# A nanobody against a DUF2147 domain: reading the interface

This site on a DUF2147 domain-containing protein mixes arginines and carboxylates with aliphatic side chains, spread over strands and loops. A binder has to cover nonpolar surface without stripping water from charges it cannot pair.

Target: MRLILSLTLTALWLSPTMALAADLSGTWQRSDGRERVTFAPCPDGVCGKLVWSKPDTKSKAHIGDTVFHDLKRETATSWKGYASNPDDGKTYPGTVTLDGGKLLTRECILGGRICRTEIWTRIN

Starting nanobody: QVQLVETGGGLVQPGGSLRLSCTASGFTLGNYRMNWVRQAPGKGLEWLSGIERDDSDKYYADSVKGRFTISRDNAKNTLYLQMNSLQPDDTAVYFCAKVRGPYDPDDTGGFFKIYWGQGTQVTVSS

Computed backbone of the complex, before any changes:
């Protein structure tokens, strides 16, 4: 008399939670090759610190300056927070979005009417 | 060096029209989204209008929609604002604005920067 235990292995694809809630952490270079920023957790969310500038860059920034801060996740691939500009000493509301392996940073004035968008590529 | 020069302001009566010009030097104006803003006496900056790089997308604040028209002539490297049906509360200094973009070989600065001209005065009064 038969004893066939059918073990059906359903492979549940557990995508790493990092892929579903995409991690901003790491070092990113701006598309013009002039700035590198490292994002990491900080007390108020996610922060981005300047870690390198191309030597001929005209800027008042110093290595270690926090240039993105209070980034709080809005979606699986987007954060809302602030950008601090060392060159003018001002802080702007902004967003950060992961899109196809690129990072998009957007900083706005006048209620979002005038915006700058920068494109970054992960380098580690 | 990036420069913007606004011209064409002046004194007009209510209901009148003006065309403002913004001539760019040190960059190709057609490669950037451009904006018009104004500052009334004792007030903050007010965004008025924007135009995308391909001229197909133009945007207006509700306060000026239907009265103002943004355009540009890339051959002259010049942005325009046609202002019709002017009223006394349109009295302001008017500025055009450029923002640094993702590929901006004309700007070696590190961070977010907005370029403005000196502005042109528009006065609407009887």
């Amino acid at each position: 008399m038969r004893l066939i235990l059918s073990l059906t292995l359903t492979a549940l694809w557990l995508s790493p939670t990092m892929a579903l809630a995409a991690d901003l952490s790491g070092t990113w270079q701006r598309s013009d090759g002039r700035e590198r920023v490292t994002f990491a957790p900080c007390p108020d969310g996610v922060c981005g610190k300047l870690v390198w500038s191309k030597p001929d860059t005209k800027s008042k920034a110093h290595i270690g300056d926090t240039v993105f801060h209070d980034l709080k996740r809005e979606t699986a691939t987007s954060w809302k927070g602030y950008a601090s500009n060392p060159d003018d000493g001002k802080t702007y509301p902004g967003t950060v979005t992961l899109d196809g392996g690129k990072l998009l940073t957007r900083e706005c004035i006048l209620g979002g009417r005038i915006c700058r968008t920068e494109i970054w590529t992960r380098i580690n | 060096q990036v420069q913007l020069v606004e011209t064409g302001g002046g004194l007009v009566q209510p209901g009148g029209s003006l065309r403002l010009s913004c001539t760019a030097s040190g960059f190709t104006l057609g490669n950037y989204r451009m904006n018009w803003v104004r500052q009334a006496p004792g007030k903050g900056l007010e965004w008025l209008s924007g135009i995308e790089r391909d001229d197909s997308d133009k945007y207006y604040a509700d306060s000026v929609k239907g009265r103002f028209t943004i355009s540009r002539d890339n051959a002259k490297n010049t942005l325009y604002l046609q202002m019709n049906s002017l009223q006394p509360d349109d009295t302001a200094v008017y500025f055009c604005a450029k923002v640094r973009g993702p590929y901006d070989p004309d700007d070696t600065g590190g961070f977010f920067k907005i370029y403005w001209g000196q502005g042109t005065q528009v006065t609407v009064s009887s």

All structures and binding outcomes here are computed, not measured. Numbering runs sequentially along each chain rather than by an antibody scheme. Each candidate is built on, and compared with, the best so far: the working design.

## 1. F112H

Binder Phe112, in CDR3, lies against target Tyr92, Glu107 and Arg116 and makes a backbone hydrogen bond to Asn85. Changing it to histidine seems not to matter for predicted binding, and phenylalanine stays. His112 trades those contacts for a backbone bond to Arg116, while binder Thr108 loses its bond to target Arg34. Another flat ring may be an adequate substitute.

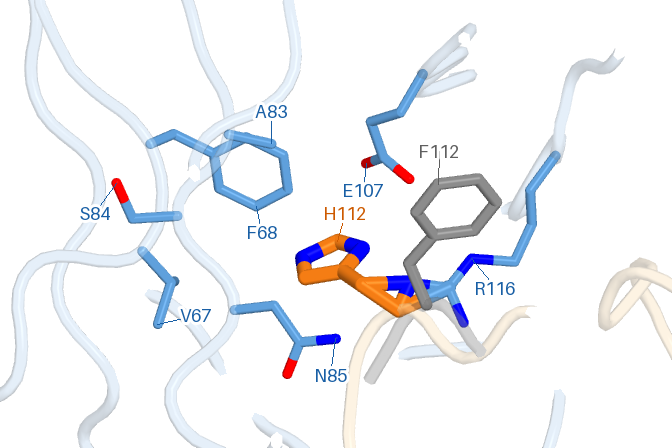
F112H near target Asn85, Glu107 and Arg116, with the old side chain gray, the new one orange and target residues blue. The close-ups each come from a single predicted structure, whose polar contacts are dashed; a bond that most other predictions lack is treated as absent in the text.

## 2. F111G

Next door, binder Phe111 nestles among target Leu50, Ala61, Val67 and Pro86, its backbone bonded to Arg116. The F111G candidate is predicted to lose much of its affinity. It cannot be placed reliably on the target, probably because removing the ring removes a hydrophobic anchor.

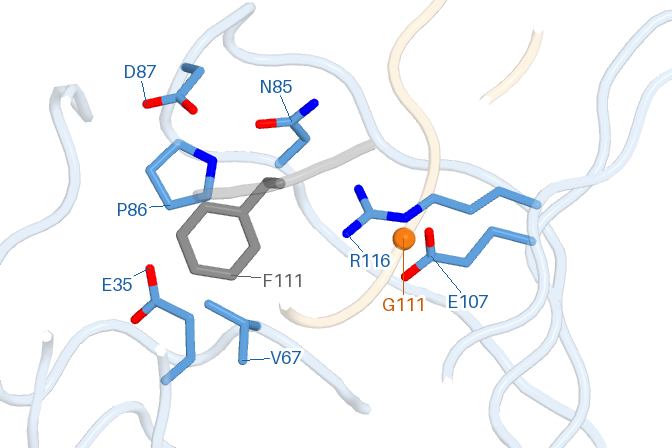
F111G laid onto the earlier pose, near target Val67, Pro86 and Arg116.

## 3. Y103P

CDR3 Tyr103 rests on target Ser31. With proline there, binding is expected to stay level, and the working design is unchanged. Pro103 makes no lasting target contact, suggesting that the Ser31 contact contributes little.

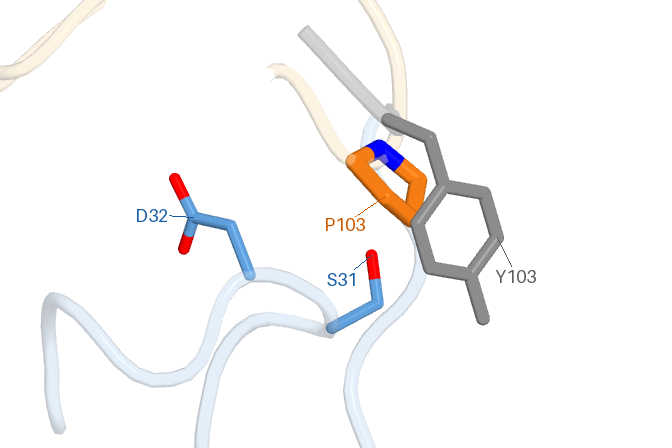
Y103P beside target Ser31 and Asp32.

## 4. N35Y

CDR1 Asn35 touches target Ile114. For N35Y, the prediction is no difference, so asparagine remains. Tyrosine meets the same isoleucine, and its extra bulk apparently adds nothing useful.

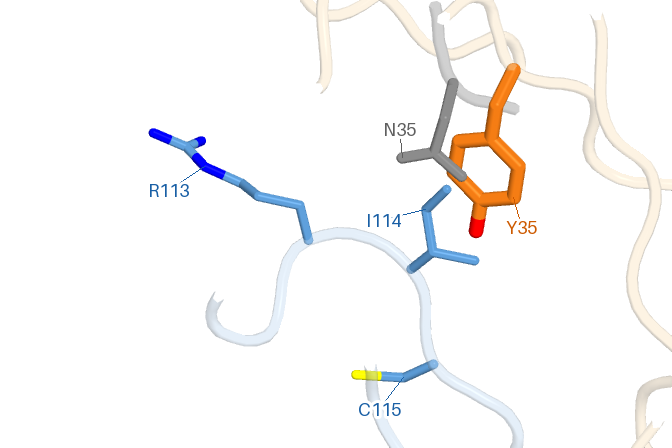
N35Y beside target Arg113, Ile114 and Cys115.

## 5. V99M

CDR3 Val99 leans on target Arg116. Methionine here seems to hurt modelled binding. No trustworthy bound arrangement emerges; the longer side chain may not fit where compact valine does.

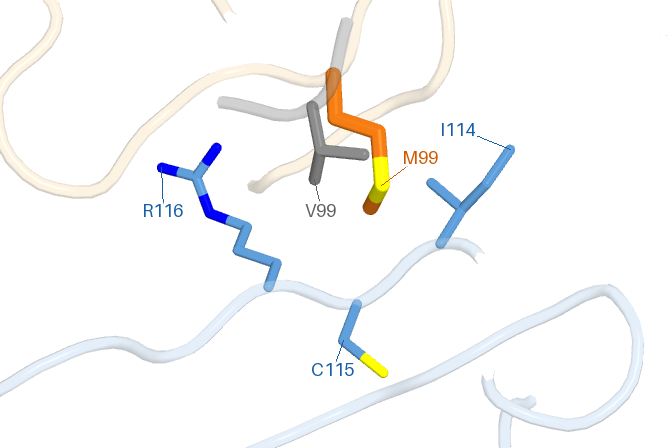
V99M near target Ile114, Cys115 and Arg116.

## 6. G109S

CDR3 Gly109 only grazes target Arg30, Thr57 and Lys58. The G109S candidate is predicted to gain affinity and becomes the working design. Ser109 makes a backbone hydrogen bond to Arg30, although binder Arg100 loses its packing against target Arg116, and binder Thr108 its bond to target Arg34. Being less flexible than glycine, serine may steady the loop in a shape suited to the site.

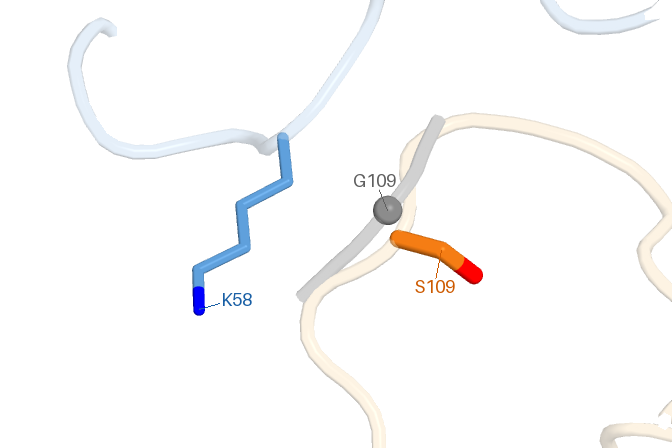
G109S beside target Lys58.

## 7. F111I

Binder Phe111 now contacts target Glu35, Asn85 and Asp87 as well as Leu50, Ala61, Val67 and Pro86. With isoleucine, binding is expected to decrease. Ile111 keeps the backbone bond to target Arg116 and adds one to Glu35, but packs against only Glu35 and Val67. Hydrophobicity alone seems insufficient without the ring's reach.

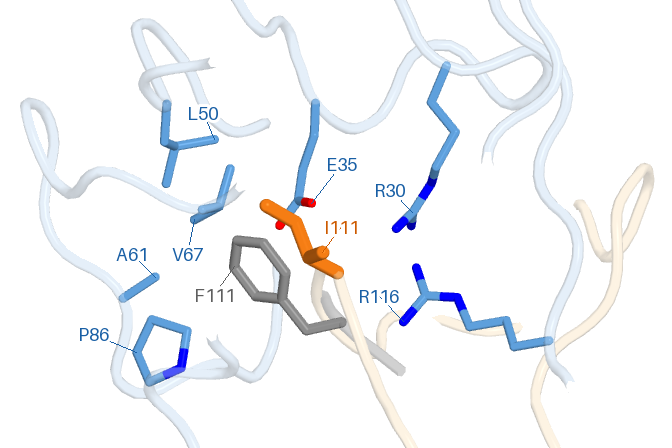
F111I among target Glu35, Leu50, Ala61, Val67 and Pro86.

## 8. R100Q

CDR3 Arg100 forms salt bridges with target Asp32 and Glu118, while sitting near the like charges of Arg30 and Arg116. For R100Q, the computed verdict is worse. Glutamine lies against Arg116 and bonds to it through the backbone, but the salt bridges go, as do contacts from binder Pro102 and Tyr103 to target Ile119. These losses plausibly outweigh the relieved repulsion and new hydrogen bonds from binder Thr108 and Ser109.

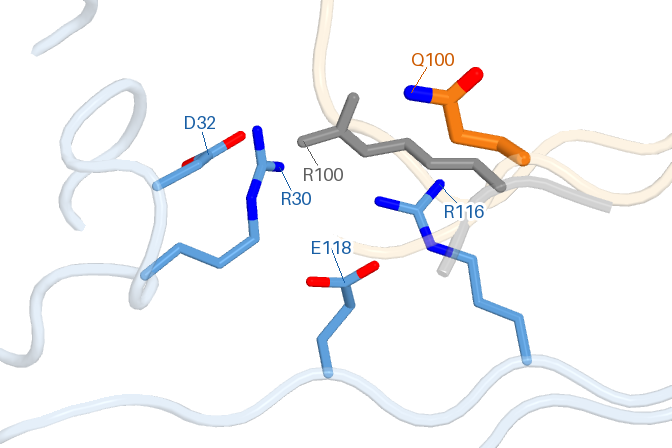
R100Q among target Arg30, Asp32, Arg116 and Glu118.

## 9. G101E

CDR3 Gly101 brushes target Thr117 and Glu118. Glutamate here seems to help predicted binding, and G101E is carried forward. Glu101 itself hardly reaches target Arg116, so the benefit may be indirect. Binder Arg100 switches its salt bridge from target Asp32 to Asp87 and escapes the nearby arginines. Binder Arg33 also gains a hydrogen bond to the backbone of target Cys115, and framework Val37 meets target Leu110.

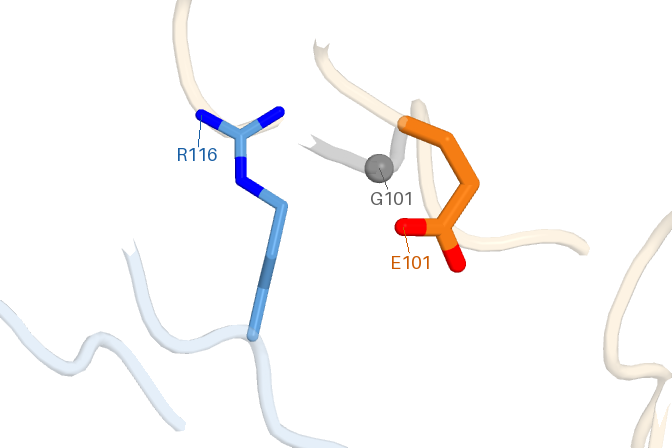
G101E near target Arg116, with the old binder laid onto the new pose.

## 10. F112L

Binder Phe112 still sits against target Tyr92, Glu107 and Arg116, its backbone bonded to Asn85. The F112L candidate is predicted to lose affinity. Leucine keeps these partners, but binder Val37 and Leu45 leave target Leu110, and binder Arg100 returns to its earlier charged neighbours. Since histidine is tolerated in an earlier background, ring shape may matter more than hydrophobicity.

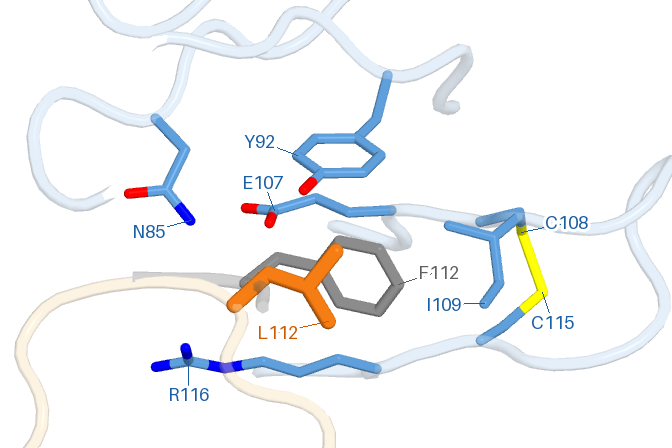
F112L among target Asn85, Tyr92, Glu107 and Arg116.

## 11. F112D

This mutation replaces the same binder ring, beside target Tyr92, Glu107 and Arg116, with aspartate. Binding is expected to fall sharply. The model yields no dependable complex; a short carboxylate probably sacrifices packing, is costly to bury and repels Glu107.

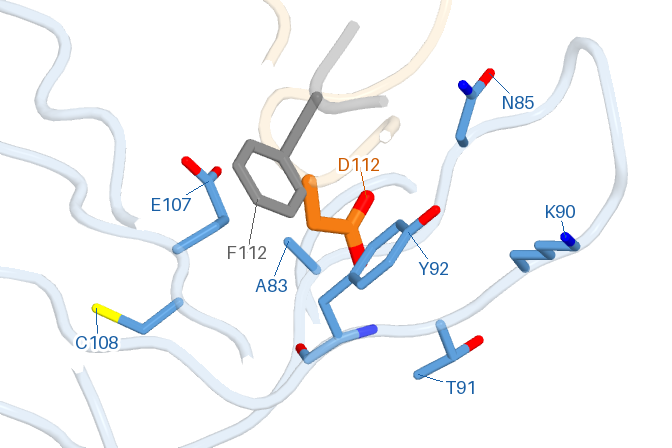
F112D laid onto the earlier pose, near target Asn85, Tyr92 and Glu107.

## 12. P102Y

CDR3 Pro102 rests against target Glu118. For P102Y, the prediction is better, and tyrosine joins the working design. Yet Tyr102 has no persistent target partner. Binder Arg33 and Arg100 lose their respective links to target Cys115 and Asp87, and binder Asp107 approaches the like charge of Asp87. The contacts do not explain this gain.

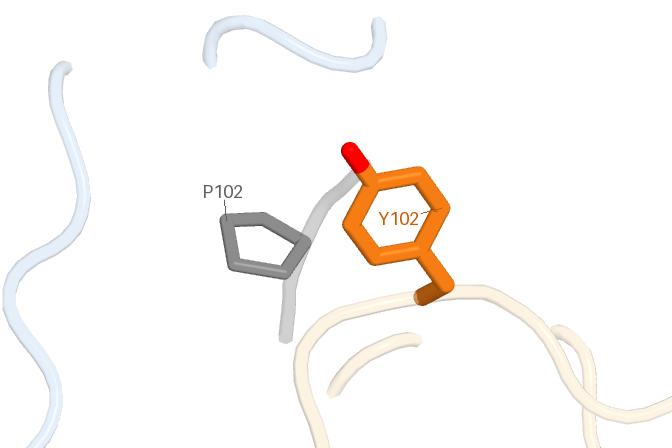
P102Y with the old binder laid onto the new pose and no target residue close enough to draw.

## 13. F111R

In the working design, Phe111 contacts target Ala61, Asn85 and Pro86. Arginine here seems to hurt computed binding. That is despite salt bridges to target Glu35 and Asp87, hydrogen bonds to Ser59 and Asn85, and continued packing against Pro86. The polar contacts may not repay the cost of dehydrating a charge and losing the phenyl ring.

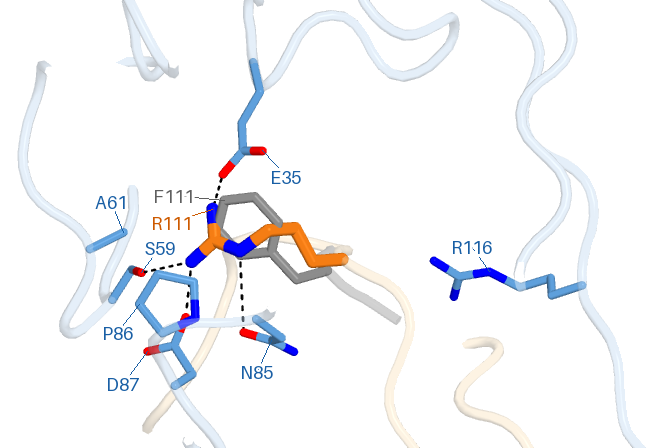
F111R among target Glu35, Ser59, Asn85, Pro86 and Asp87.

## 14. S109G

Binder Ser109 now hydrogen-bonds to target Asp87 in addition to its backbone bond to Arg30. Returning it to glycine is predicted to cost a great deal of affinity. No reliable placement remains, consistent with serine both restraining the loop and tying it to the target. The effect exceeds the earlier gain from G109S, so the intervening mutations may have increased the dependence on serine.

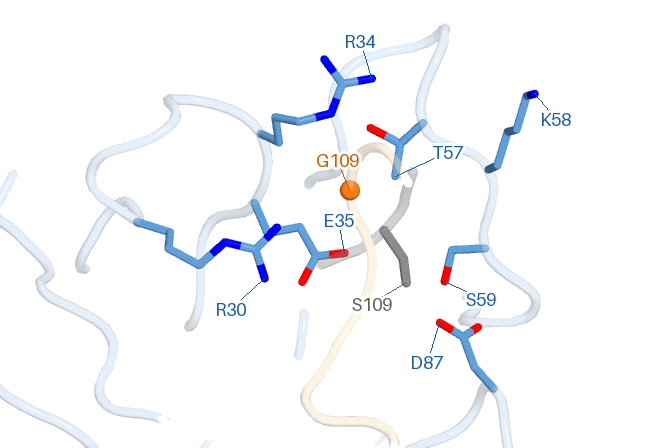
S109G near target Arg30, Lys58 and Asp87.

## 15. Y103L

Binder Tyr103 now lies against target Asp32. With leucine, binding is expected to decrease. Leu103 scarcely reaches Asp32, and the lost packing may account for the drop. Because proline is neutral in the starting design, any value of this tyrosine probably depends on the surrounding loop.

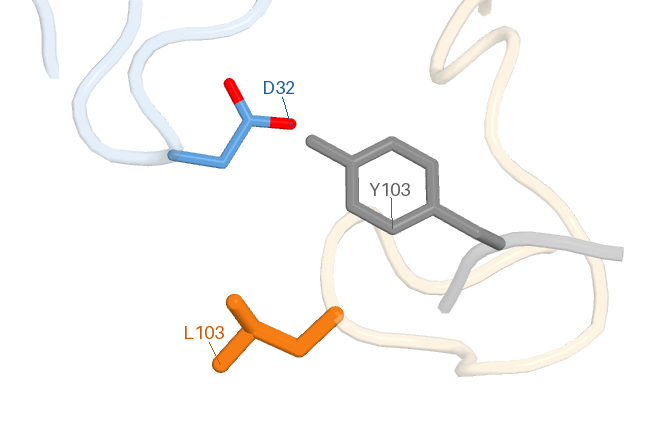
Y103L beside target Asp32, with the old binder laid onto the new pose.

## What this target wants

The best design combines G109S, G101E and P102Y. It has a confidently modelled interface and is predicted to bind far better than the start.

Final nanobody: QVQLVETGGGLVQPGGSLRLSCTASGFTLGNYRMNWVRQAPGKGLEWLSGIERDDSDKYYADSVKGRFTISRDNAKNTLYLQMNSLQPDDTAVYFCAKVREYYDPDDTSGFFKIYWGQGTQVTVSS

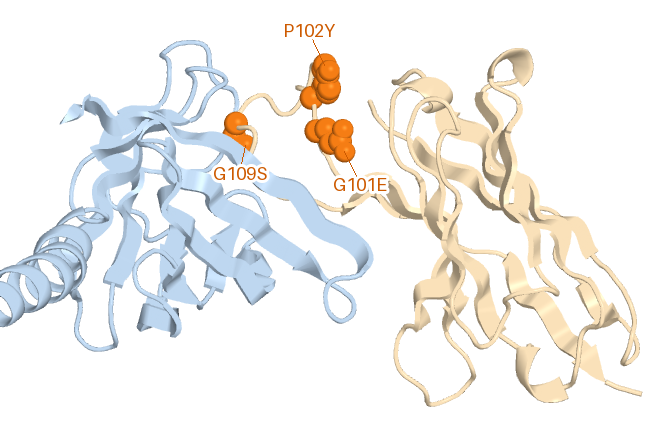
The final complex, target pale blue and binder pale orange, with the G109S, G101E and P102Y side chains as orange spheres.

The predictions favor an interface centred on CDR3. They favor phenylalanine at binder position 111, against target Ala61, Asn85 and Pro86, and a flat ring at 112, against Tyr92, Glu107 and Arg116. Binder position 109 prefers serine, bonded to target Arg30 and Asp87. Alongside, framework Val37, Leu45, Trp47 and Trp116 cover the target's nonpolar Ile109, Leu110 and Ile114, though no mutation tests those framework residues.

Elsewhere in CDR3, the predictions favor compact Val99, charged Arg100 and Glu101, and tyrosines at 102 and 103, with 101 and 102 apparently acting indirectly. They argue most strongly against glycine at 109 or 111 and aspartate at 112, and also against exchanging either phenylalanine for a branched aliphatic residue, or Phe111 for arginine, however attractive its salt bridges look.